# Reading a minibinder interface, one mutation at a time

A tryptophan sits on a strand of a Streptomyces NUDIX hydrolase, amid a surface that also includes a short helix and several arginines. This enzyme is our target, and the starting design is an 85-residue minibinder modelled against that surface.

Target sequence: MLWTGVSALFTDARGRVLLERVDYRPHCLLPGGAVEAGEPPSAAIAREVREELGLDRVFTHVLALEWVPPTLPGLDGTGFPGEHLYVYEGGTLSPADLAAVVLPPREVTGLVWARPEELGAYMVASDVPRVRAALAARGAGGPVVLEGGRPPGGAGKRGGHTDT

Starting binder: SAYELFVDEDGTKVIRFRDDDGNLIDAVIVERDGKTYLVFKDEDGDVLSANRVTDELDFQLTAMVMEGITDLEAMKEFFAENAPQ

Structure prediction before any mutation:
């Protein structure tokens, strides 16, 4: 019953991250949503971006893949079960792209363009490491893998050094 | 610093940013008598300036905010100087 989610990292030319204000939470989110049954993740993020921003974009590159743990154990079957979350490369949006944005009539109430060091003022604390890791992964040969916002616990098994 | 883009209750697009002095400014595009105006407002909703604009000047506002060109007096002068007749 684990969820699969997709999100997109967009920046402006000055490196600010595009976040969405939504009407169902106090904190901002990356553009994105849940993957539907029978839907590949790349199609899901394209659909979500079109729905939320009115932009037609193709998504082919994953910057981060995170196992997002459930919240603290308290509520069974009614709680978030955890998710595998894809963060796709969205690219840089120009002023012309922003002019073309059409916000939907509900759910997304506004856009915020935040510098990476400002993300904590807009996002829940657990989301911030994911966005920063995705930013740092730009230009790398493959996605960063995260578990609860941190590198996998098995990172040292490849002979890696775990300090400094 | 951060900036925001949203649609208010009347369906009007708003760009919200901080000017170079740290003041919170709303830039609003409004239609009046078949003409389009760019209006700067303070955080209390009071009008700081209004200048007629074309579609290109709306694009220029967005580009200014993106580039961090947020000296409010300079912005007001730019739009006043480039207002269509």
């Amino acid at each position: 019953m684990l969820w699969t989610g997709v999100s997109a990292l967009f920046t402006d030319a000055r490196g600010r991250v595009l976040l969405e204000r939504v009407d169902y939470r106090p904190h901002c989110l990356l553009p994105g949503g849940a993957v539907e049954a029978g839907e590949p993740p790349s199609a899901a993020i394209a659909r979500e971006v079109r729905e939320e921003l009115g932009l037609d974009r193709v998504f082919t590159h994953v910057l981060a893949l995170e196992w997002v743990p459930p919240t603290l154990p308290g509520l069974d079957g009614t709680g978030f079960p955890g998710e595998h979350l894809y963060v796709y490369e969205g690219g840089t949006l120009s002023p012309a792209d922003l002019a073309a944005v059409v916000l939907p009539p509900r759910e997304v109430t506004g856009l915020v363009w935040a510098r990476p060091e400002e993300l904590g003022a807009y996002m829940v604390a657990s989301d911030v490491p994911r966005v920063r890791a995705a930013l740092a992964a730009r230009g790398a040969g493959g996605p960063v893998v995260l578990e609860g916002g941190r590198p996998p616990g098995g990172a040292g098994k490849r002979g890696g050094h775990t300090d400094t | 610093s951060a900036y925001e883009l949203f649609v208010d209750e009347d369906g009007t697009k708003v760009i919200r940013f901080r000017d170079d002095d740290g003041n919170l400014i709303d830039a609003v595009i409004v239609e009046r008598d078949g003409k389009t105006y760019l209006v700067f407002k303070d955080e209390d909703g009071d009008v700081l300036s209004a200048n007629r604009v074309t579609d290109e000047l709306d694009f220029q506002l967005t580009a200014m905010v993106m580039e961090g060109i947020t000296d409010l007096e300079a912005m007001k002068e730019f739009f006043a100087e480039n207002a269509p007749q």

The binder's first strand runs alongside the target strand that carries the tryptophan, W113, while its first helix lies against target P95. None of these binders has been made or assayed, so every structure and every effect on binding is a prediction.

Each mutant carries a single mutation and is compared with the baseline, meaning the best design up to that point. Consider what the old residue does, and try to call the result before reading on.

## 1. L5→I

Binder L5, in the first strand, forms a main-chain hydrogen bond with target L111. Isoleucine has the same size but branches closer to the backbone.

Predicted affinity falls, and L5 stays. The model finds no reliable placement for this mutant, so there are no new contacts to inspect. One possibility is that the position is sensitive to side-chain shape as well as hydrophobicity.

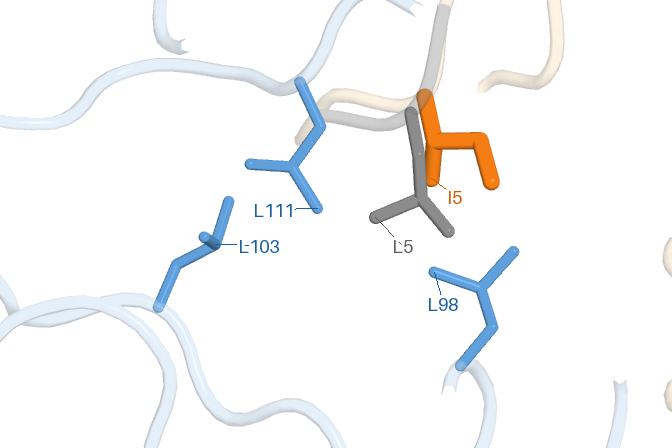
Binder L5→I, with the old side chain in gray, the new one in orange, and target L98, L103 and L111 in blue. The close-ups each come from a single predicted structure, whose polar contacts are dashed; some don't hold up in repeat predictions, and the text doesn't count them.

## 2. A2→R

In the binder's opening loop, A2 rests against target A114 and Y122 and makes a backbone hydrogen bond to E118. Arginine replaces its methyl group with a long, positive side chain.

The mutant scores far below the baseline and is dropped. Its binding geometry is uncertain, but target R16 and R115 lie near this loop, making charge repulsion a plausible cause.

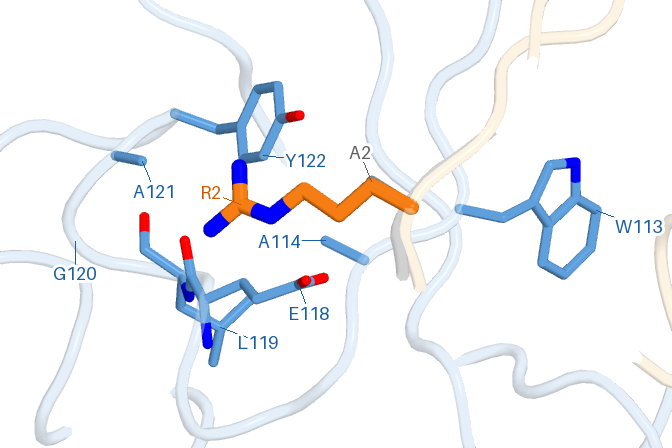
Binder A2→R, overlaid on the baseline pose near target W113, A114, E118 and Y122.

## 3. M66→L

From the binder's first helix, M66 contacts target D12, S94, P95 and L98, with a backbone hydrogen bond to R16. Leucine is also hydrophobic, but shorter and branched.

The predicted effect is negative, so methionine remains. No dependable pose emerges. Methionine's flexible, unbranched chain may follow this uneven surface in a way that leucine cannot.

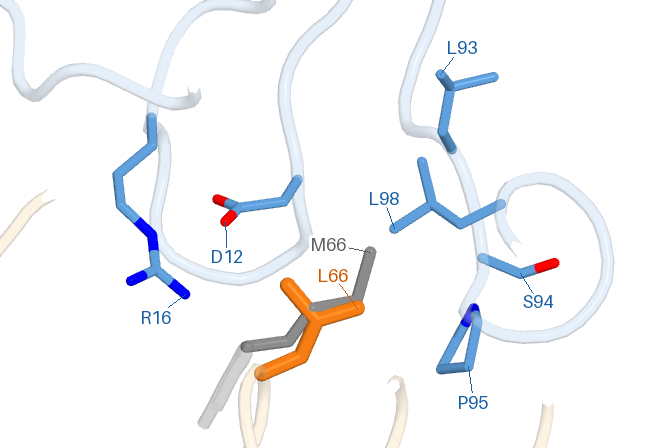
Binder M66→L among target D12, R16, S94, P95 and L98.

## 4. Y3→L

Binder Y3, in the first strand, hydrogen-bonds to target D12, lies against R16 and W113, and pairs its backbone with that of W113. Leucine has neither a ring nor a hydroxyl.

By the model, this mutant is less likely to bind, and Y3 is kept. With no trustworthy structure for the complex, we cannot tell whether the missing ring, the missing hydroxyl or both are responsible.

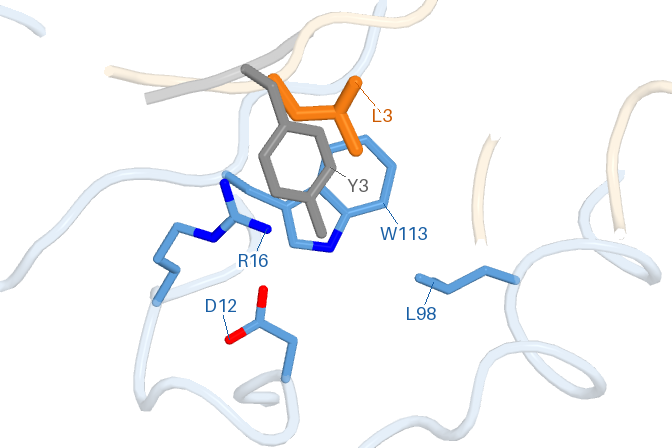
Binder Y3→L beside target D12, R16, L98 and W113.

## 5. E4→S

Next along the binder strand, E4 forms a salt bridge with target R21 and leans on V112. Serine is polar too, but short and uncharged.

Predicted affinity falls sharply, leaving the baseline unchanged. The model cannot settle on a bound arrangement. Serine cannot form the salt bridge, which suggests that this charge pair helps hold the strand in place.

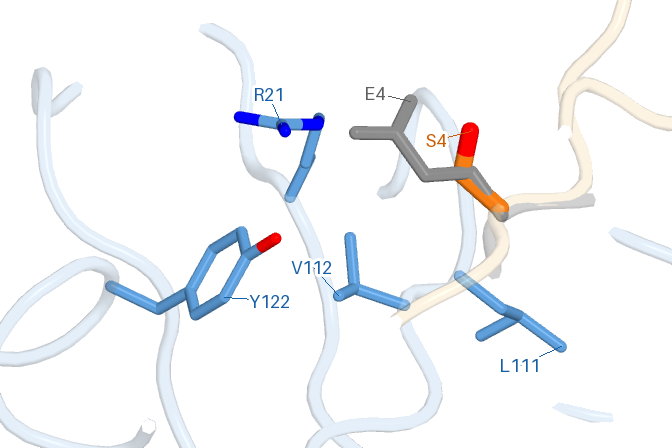
Binder E4→S with target R21, L111, V112 and Y122.

## 6. K13→D

K13, on the binder's second strand, only grazes target A99. Aspartate shortens the side chain and reverses its charge.

The mutation is predicted to destabilize the complex severely and is not kept. No convincing pose is available to explain why. Target A99 lies near the end of a helix, where exposed backbone carbonyls would be expected to welcome lysine and repel aspartate.

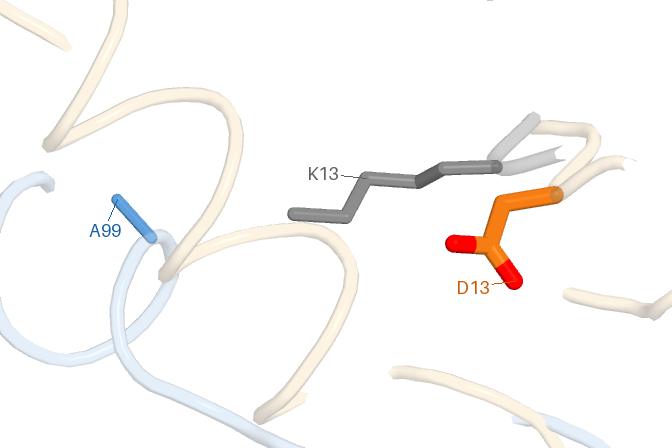
Binder K13→D, overlaid on the baseline pose next to target A99.

## 7. F59→I

In the binder's first helix, F59 covers target P95 and A96. Isoleucine trades the aromatic ring for a smaller aliphatic group.

Predicted affinity rises, and this mutant becomes the baseline. I59 still touches target P95. Elsewhere, binder K13 gains a hydrogen bond to the backbone of target A99, while binder A2 loses its backbone hydrogen bond to target E118. Less bulk may let the binder settle differently against the target helix, bringing the lysine within reach.

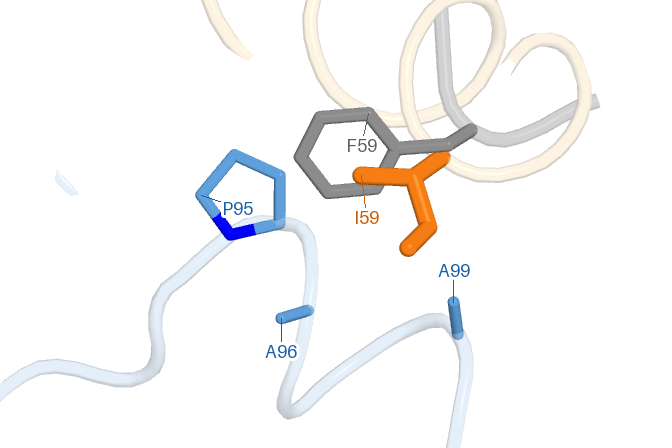
Binder F59→I facing target P95, A96 and A99.

## 8. T62→A

About one helical turn along the binder, T62 meets target P95 and L98. Alanine removes its hydroxyl and its branch.

The predicted effect is strongly positive, and A62 joins I59 in the baseline. Alanine contacts the same target residues, and binder K13 adds a hydrogen bond to the backbone of target V101. Binder A2 loses its packing against target Y122, as does binder Y3 against target L98. Alanine probably allows a closer fit on this nonpolar patch, and it also suits a helix better than threonine does.

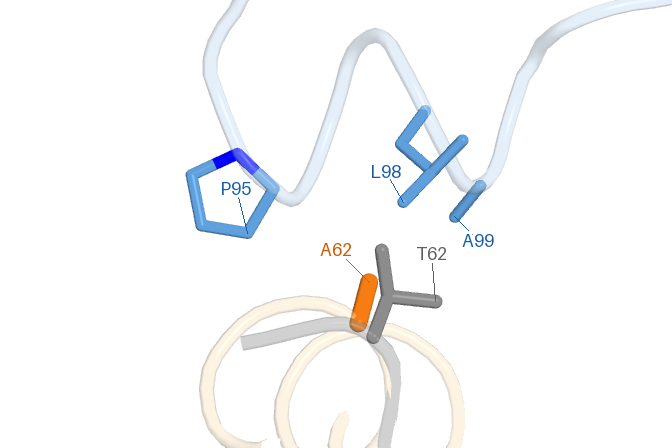
Binder T62→A opposite target P95, L98 and A99.

## 9. S1→R

The binder's first residue, S1, makes a backbone hydrogen bond to target R16. Arginine adds length and positive charge at this tip.

The mutant scores below the baseline, so serine stays. The bond to R16 persists, and binder A2 regains its packing against target Y122, but the new arginine sits close to target R115. Repulsion between these like charges probably outweighs the recovered contact.

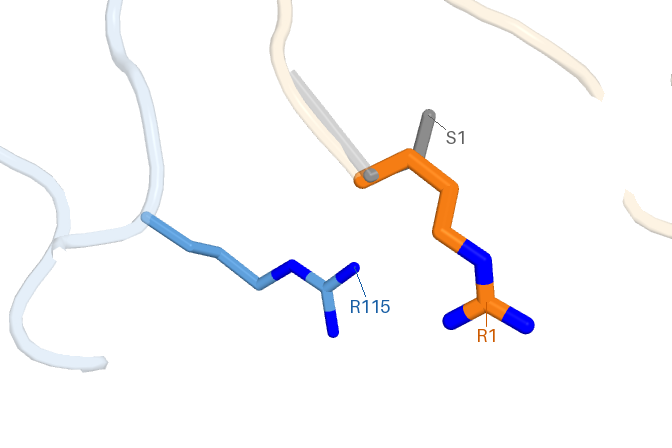
Binder S1→R near target R115.

## 10. A63→F

A63, in the binder's first helix, touches target P95. Phenylalanine puts a large ring in its place.

Predicted affinity is essentially unchanged, and the baseline retains alanine. F63 also contacts P95, while binder K13 loses its hydrogen bond to the backbone of target V101. There seems to be room for the ring, but it finds no new partner, and any extra packing may be offset by the lost bond.

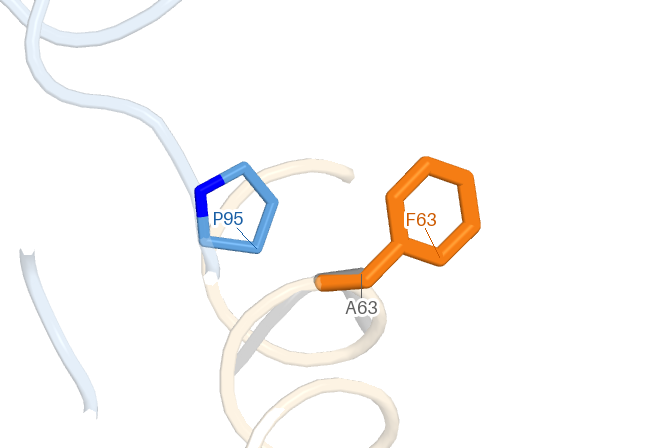
Binder A63→F beside target P95.

## 11. Y3→F

Binder Y3 hydrogen-bonds to target D12 and sets its ring against R16 and W113. Phenylalanine removes only the hydroxyl.

This mutation is predicted to destabilize the complex, and tyrosine is retained. F3 keeps the ring contacts and the backbone pairing with W113, and also reaches target L98, while binder A2 rests on target Y122 again. The bond to D12 is gone, however. Leucine lacks the hydroxyl as well, so both results point to that hydrogen bond as valuable.

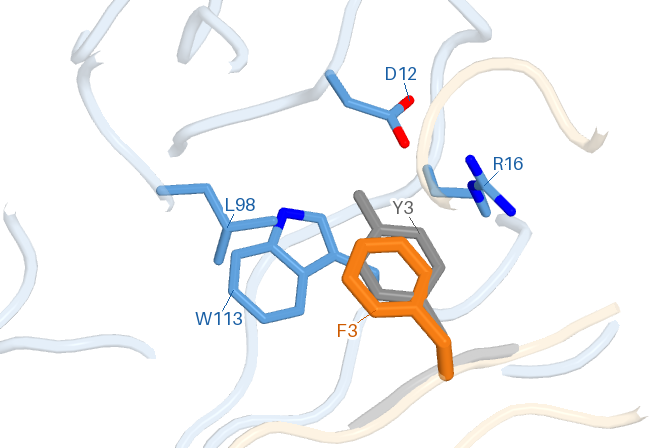
Binder Y3→F amid target D12, R16, L98 and W113.

## 12. A2→D

In the current baseline, binder A2 only brushes target V112, W113, A114, E118 and Y122. Aspartate introduces a short, negative side chain.

Predicted affinity rises steeply, and D2 is carried forward with I59 and A62. The aspartate forms salt bridges with target R16 and R115. Binder L5 gains packing against target L111, and binder K13 gains a hydrogen bond to the backbone of target L98. In exchange, binder Y3 loses its backbone pairing with target W113, and binder M66 its contact with target D12.

Charge complementarity is the likely explanation, since it also accounts for the poor showing of arginine at this position.

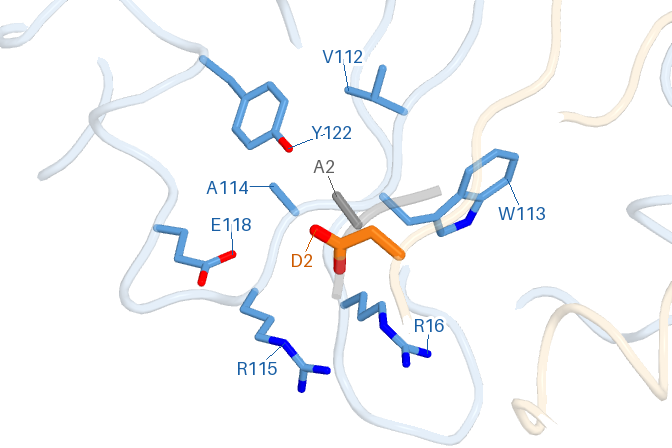
Binder A2→D with target R16, W113, R115, E118 and Y122.

## 13. L5→M

Binder L5 now nestles among target V101, L103, L111 and W113, keeping its main-chain hydrogen bond with L111. Methionine is similar in volume but longer and more flexible.

The model makes this mutant less likely to bind, so leucine remains. M5 keeps the hydrogen bond and most of the packing, exchanging target L103 for L98, and binder M66 recovers its contact with target D12. Taken together with isoleucine, the result suggests that leucine's particular shape fits this hydrophobic patch.

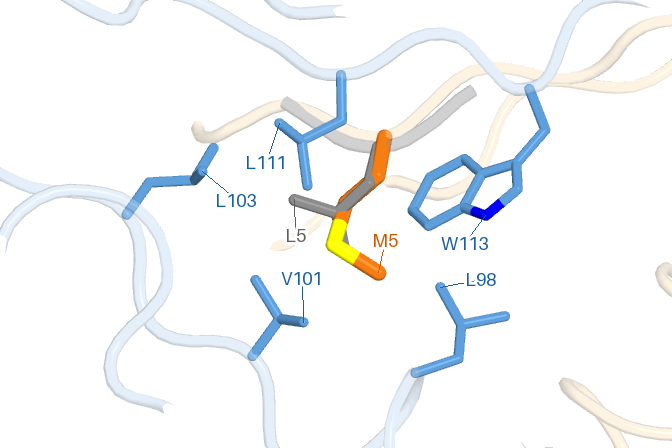
Binder L5→M among target L98, V101, L103, L111 and W113.

## 14. D58→I

D58, in the binder's first helix, makes only glancing contact with target A99. Isoleucine replaces its charge with a hydrophobic group.

The mutant scores about level with the baseline and is not adopted. I58 does sit against A99, but a contact with so small a side chain may bury too little surface to matter.

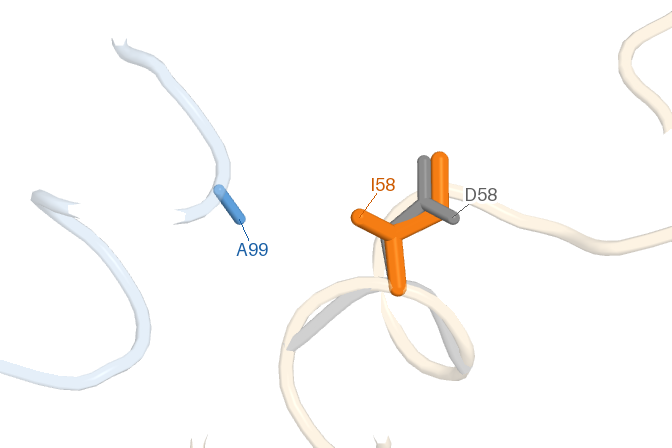
Binder D58→I next to target A99.

## 15. E4→P

Binder E4 still pairs with target R21 and lies against V112. Proline is uncharged, and its ring constrains the backbone.

The predicted effect is strongly negative, and E4 stays. The model offers no reliable pose. Like serine, proline gives up the salt bridge, which may be the shared cause. It could also distort the binder strand that runs alongside the target.

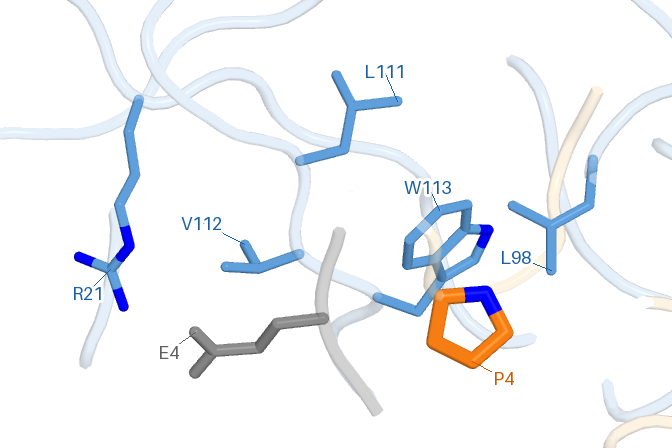
Binder E4→P, overlaid on the baseline pose with target R21, L111, V112 and W113.

## 16. D2→E

Binder D2 forms salt bridges with target R16 and R115. Glutamate carries the same charge on a chain one carbon longer.

Predicted affinity holds roughly steady, and the baseline keeps aspartate. E2 pairs with the same arginines, suggesting that negative charge matters more than exact reach in this loop.

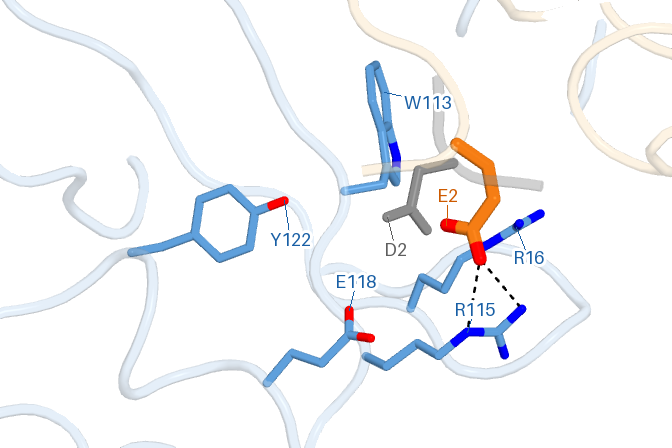
Binder D2→E near target R16, W113, R115, E118 and Y122.

## The resulting design

The best design overall is mutant 12, which combines F59→I, T62→A and A2→D. Its predicted affinity is far above that of the starting binder, and its interface is modelled with confidence.

Final binder: SDYELFVDEDGTKVIRFRDDDGNLIDAVIVERDGKTYLVFKDEDGDVLSANRVTDELDIQLAAMVMEGITDLEAMKEFFAENAPQ

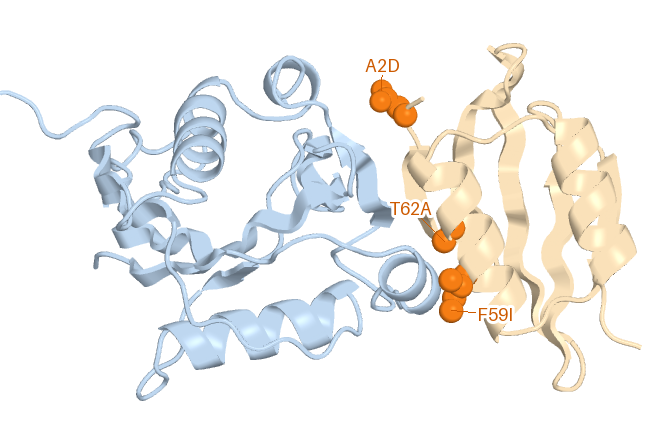
The whole final complex, with the target in pale blue, the binder in pale orange, and the changed side chains D2, I59 and A62 as orange spheres.

## What this target wants from a binder

The predictions favor acidic residues facing the target's arginines. Binder position 2 takes aspartate or glutamate to pair with target R16 and R115, and position 4 favors glutamate for target R21. Binder E67 also pairs with target R14, although no mutant tests it. Positive charge has a place at binder position 13, where lysine hydrogen-bonds to the backbone of target L98, A99 and V101.

Around target W113, the model prefers tyrosine at binder position 3, with its hydroxyl reaching target D12, and leucine at position 5. Against target P95 and its neighbors, it favors compact nonpolar side chains on the binder helix, isoleucine at 59 and alanine at 62, along with a flexible methionine at 66. Added hydrophobic bulk at 58 or 63 is tolerated without predicted benefit.

The changes to avoid in the binder, according to these predictions, are arginine at 1 or 2, serine or proline at 4, aspartate at 13, and loss of the tyrosine hydroxyl at 3. At 5 and 66, even the conservative hydrophobic swaps tried here lower predicted affinity.